The target was the transcriptional activator FtrA from Listeria fleischmannii, possibly a single domain of it.

Target sequence: MAKLNRFEPIIATPNRPGYIEFAPAASLEDSVRCFWMSKEDKNFPGNNWVIPDLCADIIFRIDRQTGRILEQFFVAPSDQLFLGKENPDGEFTFGMRFFMWEVSRFVRPGFRMAVNGVYDAEEAFEGFAELSRTKLAEATNVMEIKAILEQFFIQKEKLVRHDAFLNGIDFLLAEQNRNQDVVTHTAVSRRQLERLFKTNMGVTPKQAANLIRFQKVWRDIYFGKASSLADLAAKHAFVDQAHLTHQFKRYAGVTPFEMQQKFAKDVAFLQSKF

Starting minibinder sequence: SEDEAWFIRQLMRLGFSEEEAEEILETSGSKDEILELVEEYRENPDDEELFDEIFDLIFEAVEEYFKR

Predicted starting complex, target first:
Amino acid sequence: MAKLNRFEPIIATPNRPGYIEFAPAASLEDSVRCFWMSKEDKNFPGNNWVIPDLCADIIFRIDRQTGRILEQFFVAPSDQLFLGKENPDGEFTFGMRFFMWEVSRFVRPGFRMAVNGVYDAEEAFEGFAELSRTKLAEATNVMEIKAILEQFFIQKEKLVRHDAFLNGIDFLLAEQNRNQDVVTHTAVSRRQLERLFKTNMGVTPKQAANLIRFQKVWRDIYFGKASSLADLAAKHAFVDQAHLTHQFKRYAGVTPFEMQQKFAKDVAFLQSKF
Amino acid sequence: SEDEAWFIRQLMRLGFSEEEAEEILETSGSKDEILELVEEYRENPDDEELFDEIFDLIFEAVEEYFKR
């Protein structure tokens, strides 16, 4: 599997104050996008957008004073923007973020996650209930939680996945600017490929392709790599600017222009931090 | 100093080593503000709002360290 050119999805505002990512252990790098911690920053204009980020997360609410876990849950990948809730005072959030195409390796056999679903972590991962009652219950800081989770998932028996699913994912990650049907690059029928994608990620191959393209557009806008929306549409194989805008709004609930206007404020805030 | 030691302990409670915690404090652009608030908090340890303000500075210091 090609690791070197791997697409790295982002949250809505990865450079915002109050958000930090940590690298996973090397043996998990192909499956785990990052660990992260997050808090509300009272001086940063409210950006509570949660966009489709091609990831599934185990999320922990942590008491600031004790470092202890107050609540934990598993969040399936999303296909639409949500407005996140502010953390209660005296808390912050820590998470383990899996690539959506890799998380099926770790879930219990027969677990079916739905897009936008929220679950108890104990339902999704075999042995997690005992981990939670023992090692996680004793943890008093996020690096300890990170180490416990890494050990648990490194040692976990991973589900074997069908070659056609793996080939389909490799194609979609490599072929982002093409309009080709992913089925033509697999050895299985469309119906079988759709079943494999639904089982592993809760979406069809077409839906996955569109989510990947959305993420790449979001990333280009956020990092200021678009000279115009027309150029961006051409870069990502949209028919035209109107097609890009329509597809973008489907997932983000706002236009690319509205996103750009919001980030103008974020850039000014970030520059004033220094 | 006692204020520096207290702050380093809070970073270690987030899971950083003592060496990392020392580097985080030393490279923070807000070191003087941090220590001033820590002194005030140590004199008023039941002040939850002041603790949250210090925690925000702890988080910012960690953020500066890892994003630089």

All structures and binding outcomes described here were predicted from computational models of the interface, and none was measured.

For the F59->M/E60->V variant of the binder, the interface was predicted to bind far worse than in the starting design, which served as the baseline. Both positions lay in the binder's fourth helix. F59 had packed against target residues G18, I20, M37, S38 and K39, whereas E60 had only grazed target K273. The variant could not be placed reliably on the target, so its contacts were unknown. Loss of the extensively packed ring was the likelier cause, although the pair did not separate the two effects.

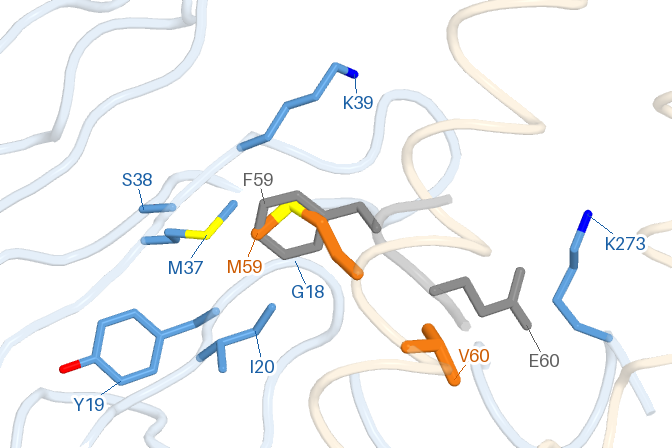
Binder substitutions F59->M/E60->V near target G18, I20, M37, S38, K39 and K273, with old side chains in gray, new ones in orange and target residues in blue. Dashes in these pictures mark polar contacts in a single prediction; some don't hold up in repeat predictions, and the text doesn't count them.

Adding F55->V/F59->R to the binder was predicted to make binding far weaker. F55, one helical turn from F59, had rested against target R64 and F92. No dependable binding geometry emerged for the variant. Valine offers much less surface than phenylalanine, and arginine would bring a positive charge to a largely nonpolar patch bordered by target K39. Either change could have disrupted the interface.

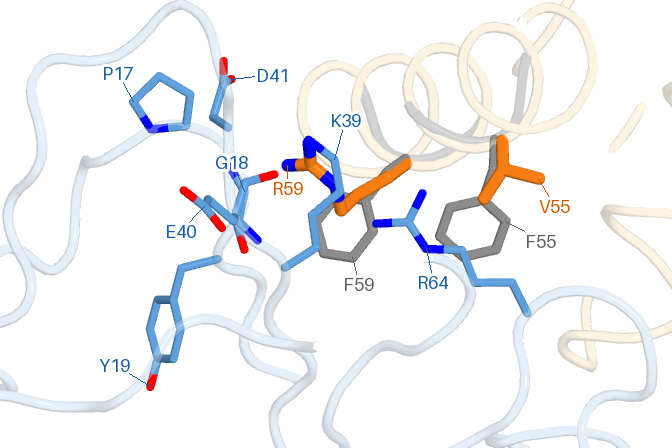
F55->V/F59->R laid onto the baseline pose, near target G18, Y19, K39, D41 and R64.

Binding was evaluated for F59->M alone, which greatly hurt predicted binding. The binder again had no well-defined position on the target, so this substitution was sufficient to produce a loss like that of the first variant. Methionine is hydrophobic but also narrow and flexible, which suggested that the surface around target I20 and M37 needed the broad, rigid shape of a phenyl ring.

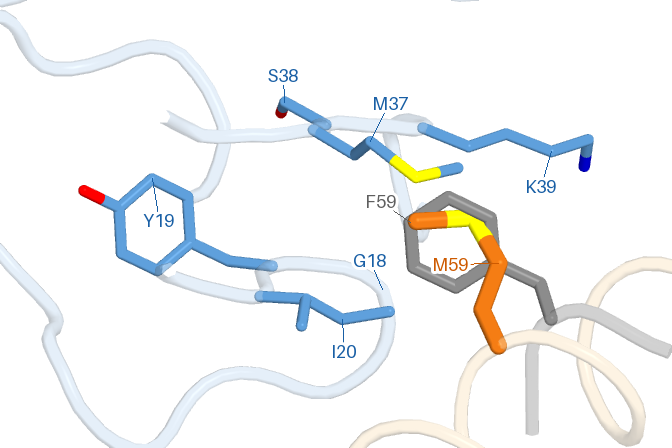
F59->M beside target G18, Y19, I20, M37, S38 and K39.

For predicted binding to the target, F55->L/E63->K was detrimental. In the baseline, binder E63, also in the fourth helix, had packed against target P17 and I20 and formed a hydrogen bond with the backbone of G18. The variant's placement was too uncertain to assign new contacts. It combined a charge reversal at this loop with removal of the ring that met target R64 and F92, and neither substitution could be blamed individually.

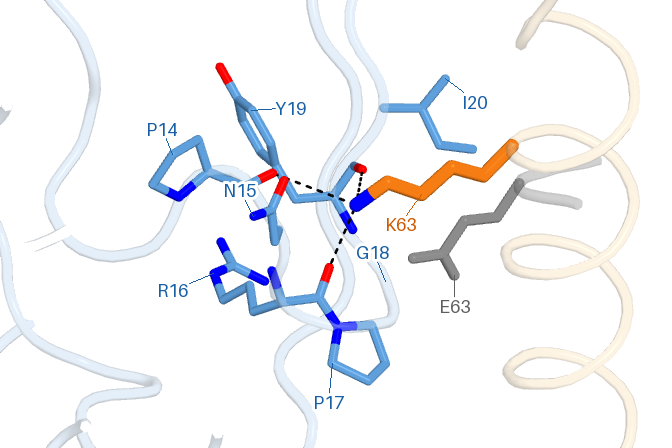
E63->K beside the target segment from P14 to I20.

The D52->E/V62->A variant was expected to bind about as tightly as the baseline. In the fourth helix, E52 preserved the salt bridge that D52 had made with target R64 and added packing against it, while A62 retained only a slight touch of target I20, on which V62 had packed. Elsewhere, binder R13 gained contacts with target T66 and binder F55 reached target K39, but binder F16 lost target M143. These gains and losses may have offset each other. The starting design remained the baseline.

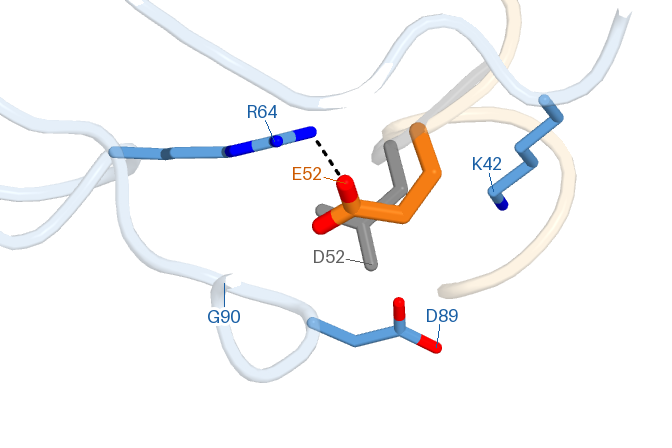
D52->E near target K42, R64, D89 and G90.

For the L14->A/F59->Y variant, the interface was predicted to bind far worse. L14, in the binder's first helix, had formed a backbone-to-backbone hydrogen bond with target M143. The variant yielded no trustworthy pose. Alanine can make the same backbone bond but has little side chain for packing, and tyrosine adds a hydroxyl that may have lacked room or a partner. An aromatic residue at position 59 was therefore not enough in this combination.

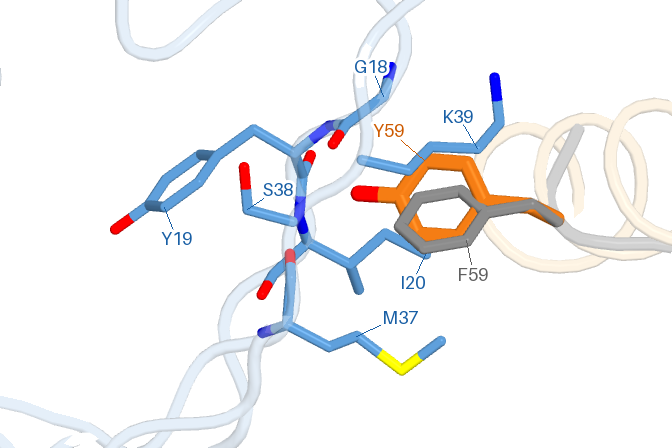
F59->Y laid onto the baseline pose, beside target G18, I20, M37, S38 and K39.

Adding E60->Q/E63->L to the binder was predicted to make binding weaker, and the resulting complex was too uncertain for its contacts to be read. E60 had made little contact in the baseline, whereas E63 had been hydrogen bonded to the backbone of target G18. A leucine side chain cannot form hydrogen bonds, so it may have left the polar backbone of this loop unsatisfied, although Q60 could also have contributed.

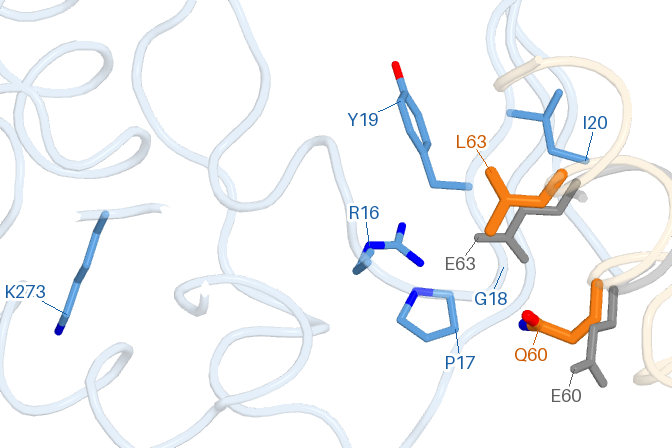
E60->Q/E63->L near target R16, P17, G18, Y19, I20 and K273.

Binding was evaluated for V62->I/E63->K, which greatly helped predicted binding. The larger I62 kept the contact with target I20 and extended to F22 on the same strand. K63 exchanged the contacts of E63 for hydrogen bonds to the backbone of target P14, N15, R16 and Y19, and packed against N15 and Y19. A lysine amino group is well suited to a cluster of backbone carbonyls, which a glutamate would tend to repel. Binder L14 also gained a backbone hydrogen bond with target V142, while binder D56 lost its salt bridge to target R64 and came close to the like-charged target D41.

Neither substitution was isolated, but the presence of K63 here suggested that the earlier loss with F55->L/E63->K had arisen from L55 or from the absence of I62. This variant became the baseline.

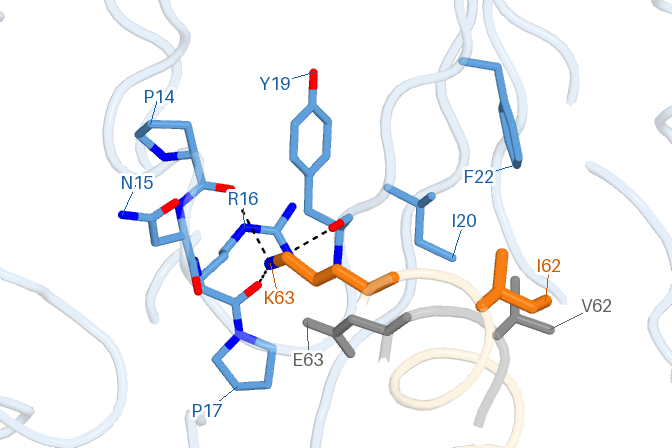
V62->I/E63->K beside target P14, N15, R16, Y19, I20 and F22.

For predicted binding to the target, E53->L/F66->E was detrimental. Both positions belonged to the fourth helix. E53 had only brushed target K42, and L53 made no persistent contact. E66 still packed against target F22, as F66 had, and binder D56 and E60 were no longer close to target D41. The contacts alone did not explain the loss. One possibility was that a carboxylate suited the nonpolar face of F22 poorly, particularly with target E21 nearby.

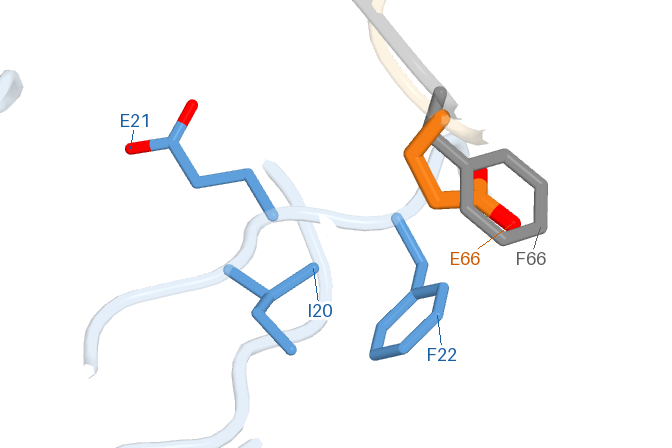
F66->E beside target I20, E21 and F22.

The E60->V variant was expected to bind more tightly than the baseline. By this stage, binder E60 packed against target P17 and formed a hydrogen bond with the backbone of G18, but it also lay near the negatively charged target D41. V60 gave up the hydrogen bond and only grazed P17, while binder K63 gained packing on that proline. Relief of charge repulsion, perhaps with better seating of K63, appeared to outweigh the lost contacts. The substitution was carried forward.

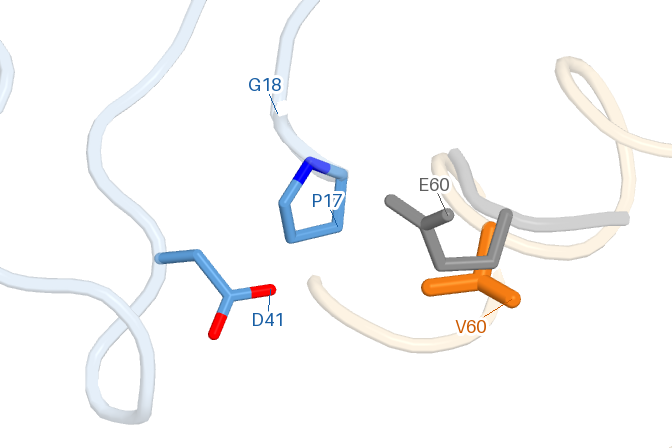
E60->V near target P17, G18 and D41.

For the E53->Q/F66->V variant, the interface was predicted to bind better. Position 53 had no lasting contact with the target before or after the change, and V66 maintained the packing on target F22. Binder D56 regained packing against target K39 and was no longer close to D41. Position 66 evidently did not require a ring, and the comparison with E66 was consistent with a preference for a nonpolar side chain there. Removing the charge at position 53 may also have helped, so credit could not be divided. Both substitutions entered the baseline.

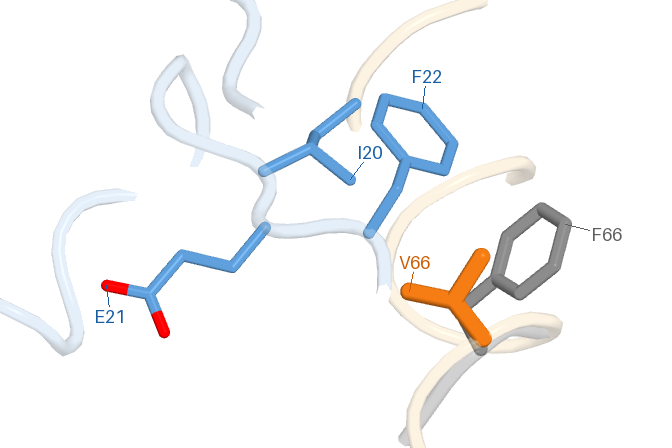
F66->V beside target I20, E21 and F22.

Adding V60->E/K63->Q to the binder was predicted to make binding far weaker. E60 packed against target P17 again. Q63 kept hydrogen bonds to the backbone of target R16 and Y19, but lost the bond to P14 and the packing that K63 had made on P17 and I20. The backbone bond from binder L14 to target M143 also disappeared. Glutamate at position 60 had already proved less favorable than valine, but the size of this loss suggested that the shorter, neutral glutamine was also a poor replacement for lysine.

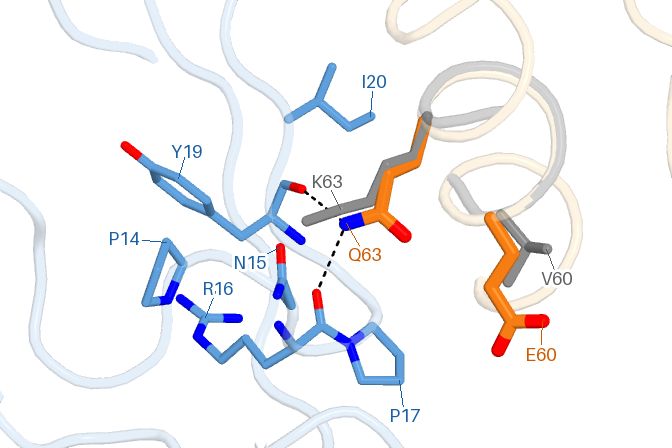
V60->E/K63->Q beside target P14, N15, R16, P17, Y19 and I20.

Binding was evaluated for E33->K/F59->M, which hurt predicted binding. Position 33, in the binder's third helix, made no sustained target contact with either side chain. M59 still packed against target G18, I20, M37 and S38, but it did not reach K39 or F92, both of which F59 contacted in this baseline. Binder D52 gained a salt bridge to target K39, while binder D56 stopped packing on it. Together with the earlier single substitution, this pointed to incomplete filling of the site by methionine.

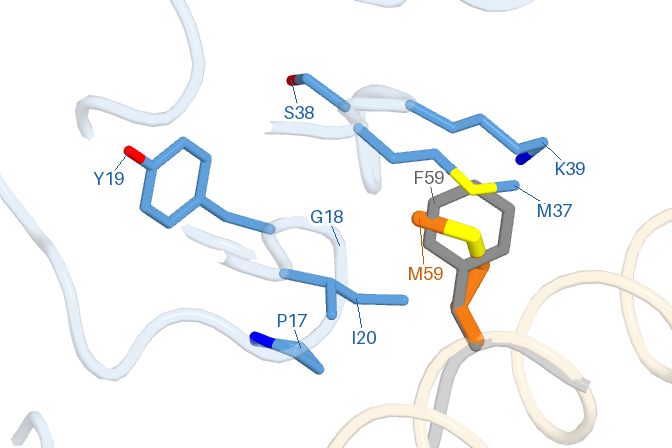
F59->M beside target P17, G18, I20, M37, S38 and K39.

For predicted binding to the target, R13->Q/F59->M was detrimental. R13, in the binder's first helix, had formed a hydrogen bond with the backbone of target Q65, whereas Q13 made only glancing contact with target T140 and N141. M59 again missed target K39 and F92, and binder F16, in a loop, lost its packing on target F22. Because the other variants carrying M59 had also fared poorly, the separate cost of Q13 remained uncertain.

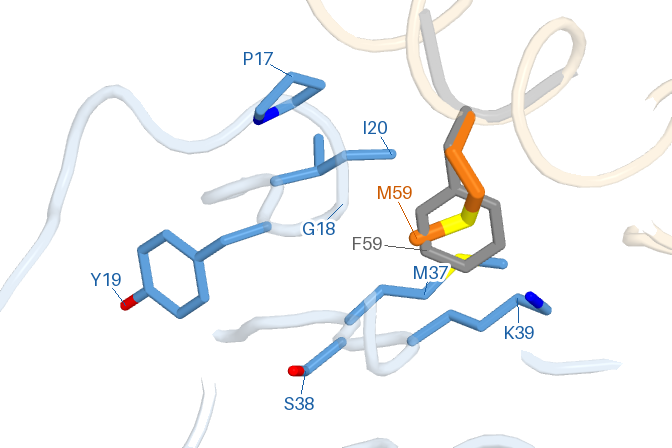
F59->M near target G18, Y19, I20, M37, S38 and K39.

The F55->H variant was expected to bind far more weakly than the baseline. H55 preserved the packing against target K39 and R64 but lost the contact with target F92. Histidine is smaller and more polar than phenylalanine, and it probably could not complete the hydrophobic cluster in which binder F55 and F59 both met F92. This single substitution agreed with the losses seen in the pairs containing V55 or L55, suggesting that the site needed a large nonpolar ring.

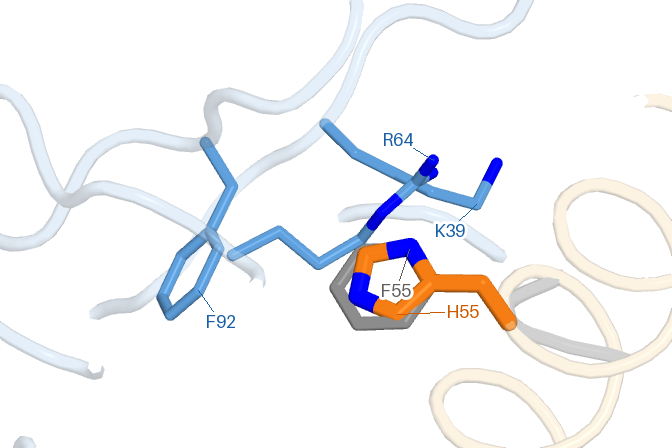
F55->H beside target K39, R64 and F92.

For the R13->K/K63->S variant, the interface was predicted to bind worse. Like Q13, K13 lost the hydrogen bond to target Q65 and lay only lightly against T140 and N141, so a positive charge alone did not preserve that contact. S63 made only marginal contact with target Y19 and I20 and appeared too short to bond with the backbone of P14, R16 and Y19. A new salt bridge from binder D52 to target K39 did not compensate, and either substitution could have caused the decline.

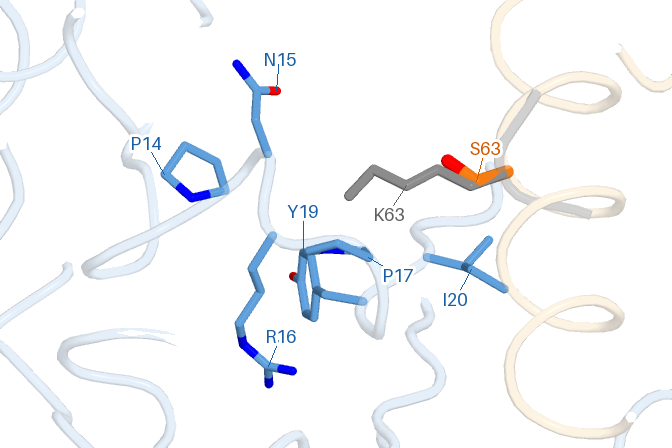
K63->S beside target P14, N15, R16, P17, Y19 and I20.

Adding D56->Q to the binder was predicted to make binding weaker. D56, in the fourth helix, had packed against target K39 and formed a salt bridge with it, whereas Q56 only skimmed target K39 and E40. The loss was most simply attributed to removal of the charge pair. In contrast to position 60, this position appeared to benefit from an acidic side chain, because it had a basic partner within reach.

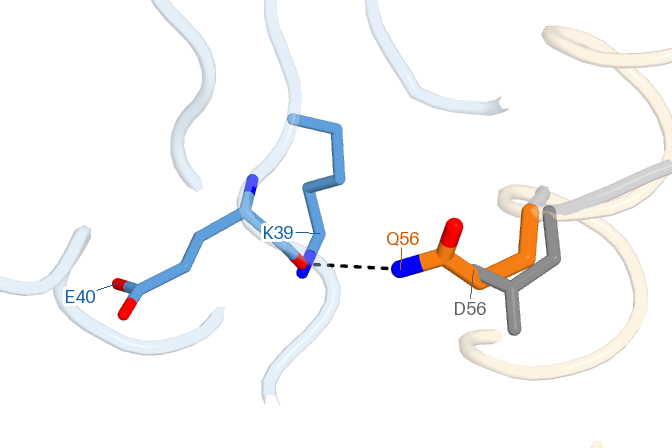
D56->Q beside target K39 and E40.

The best design overall was the baseline established by E53->Q/F66->V. It carried E53->Q/E60->V/V62->I/E63->K/F66->V, all in the fourth helix, and was predicted to bind far better than the starting design, with a confidently modeled interface.

Final sequence: SEDEAWFIRQLMRLGFSEEEAEEILETSGSKDEILELVEEYRENPDDEELFDQIFDLIFVAIKEYVKR

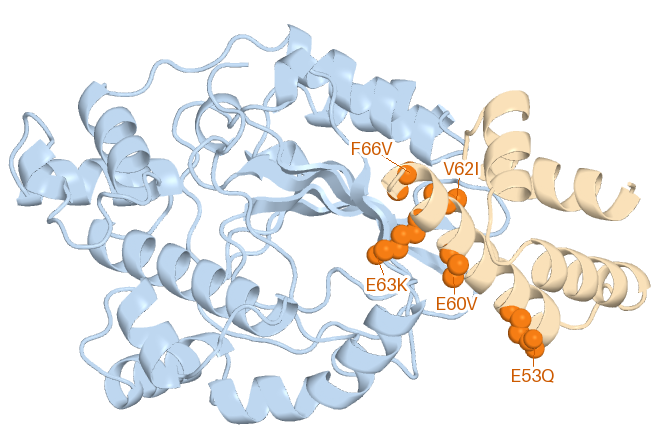
The final complex, with the target in pale blue, the binder in pale orange and side chains that differ from the starting design as orange spheres.

Overall, the predictions favored a binder whose fourth helix presented phenylalanine at both positions 55 and 59, with F55 against target K39, R64 and F92, and F59 across target G18, I20, M37, S38, K39 and F92. Every variant that replaced either ring fared worse. The favored design also had lysine at position 63 to engage the backbone of target P14, R16 and Y19, isoleucine at 62 against target I20 and F22, and valine at 66 against F22, although these were changed only in pairs. Acidic residues suited positions 52 and 56, opposite target R64 and K39, while position 60, near target D41, was better served by valine than by glutamate. At the end of the first helix, the best model retained R13 bonded to the backbone of target Q65, with L14 packed on target M37 and F92 and joined through its backbone to V142 and M143, and the adjacent loop residue F16 against target F22 and M143.

The predictions argued against smaller, flexible or polar replacements for the two central phenylalanines, against neutralizing D56 and against an acid at position 60. More tentatively, they disfavored shorter side chains at position 63, an acid at position 66 and replacement of R13 or L14.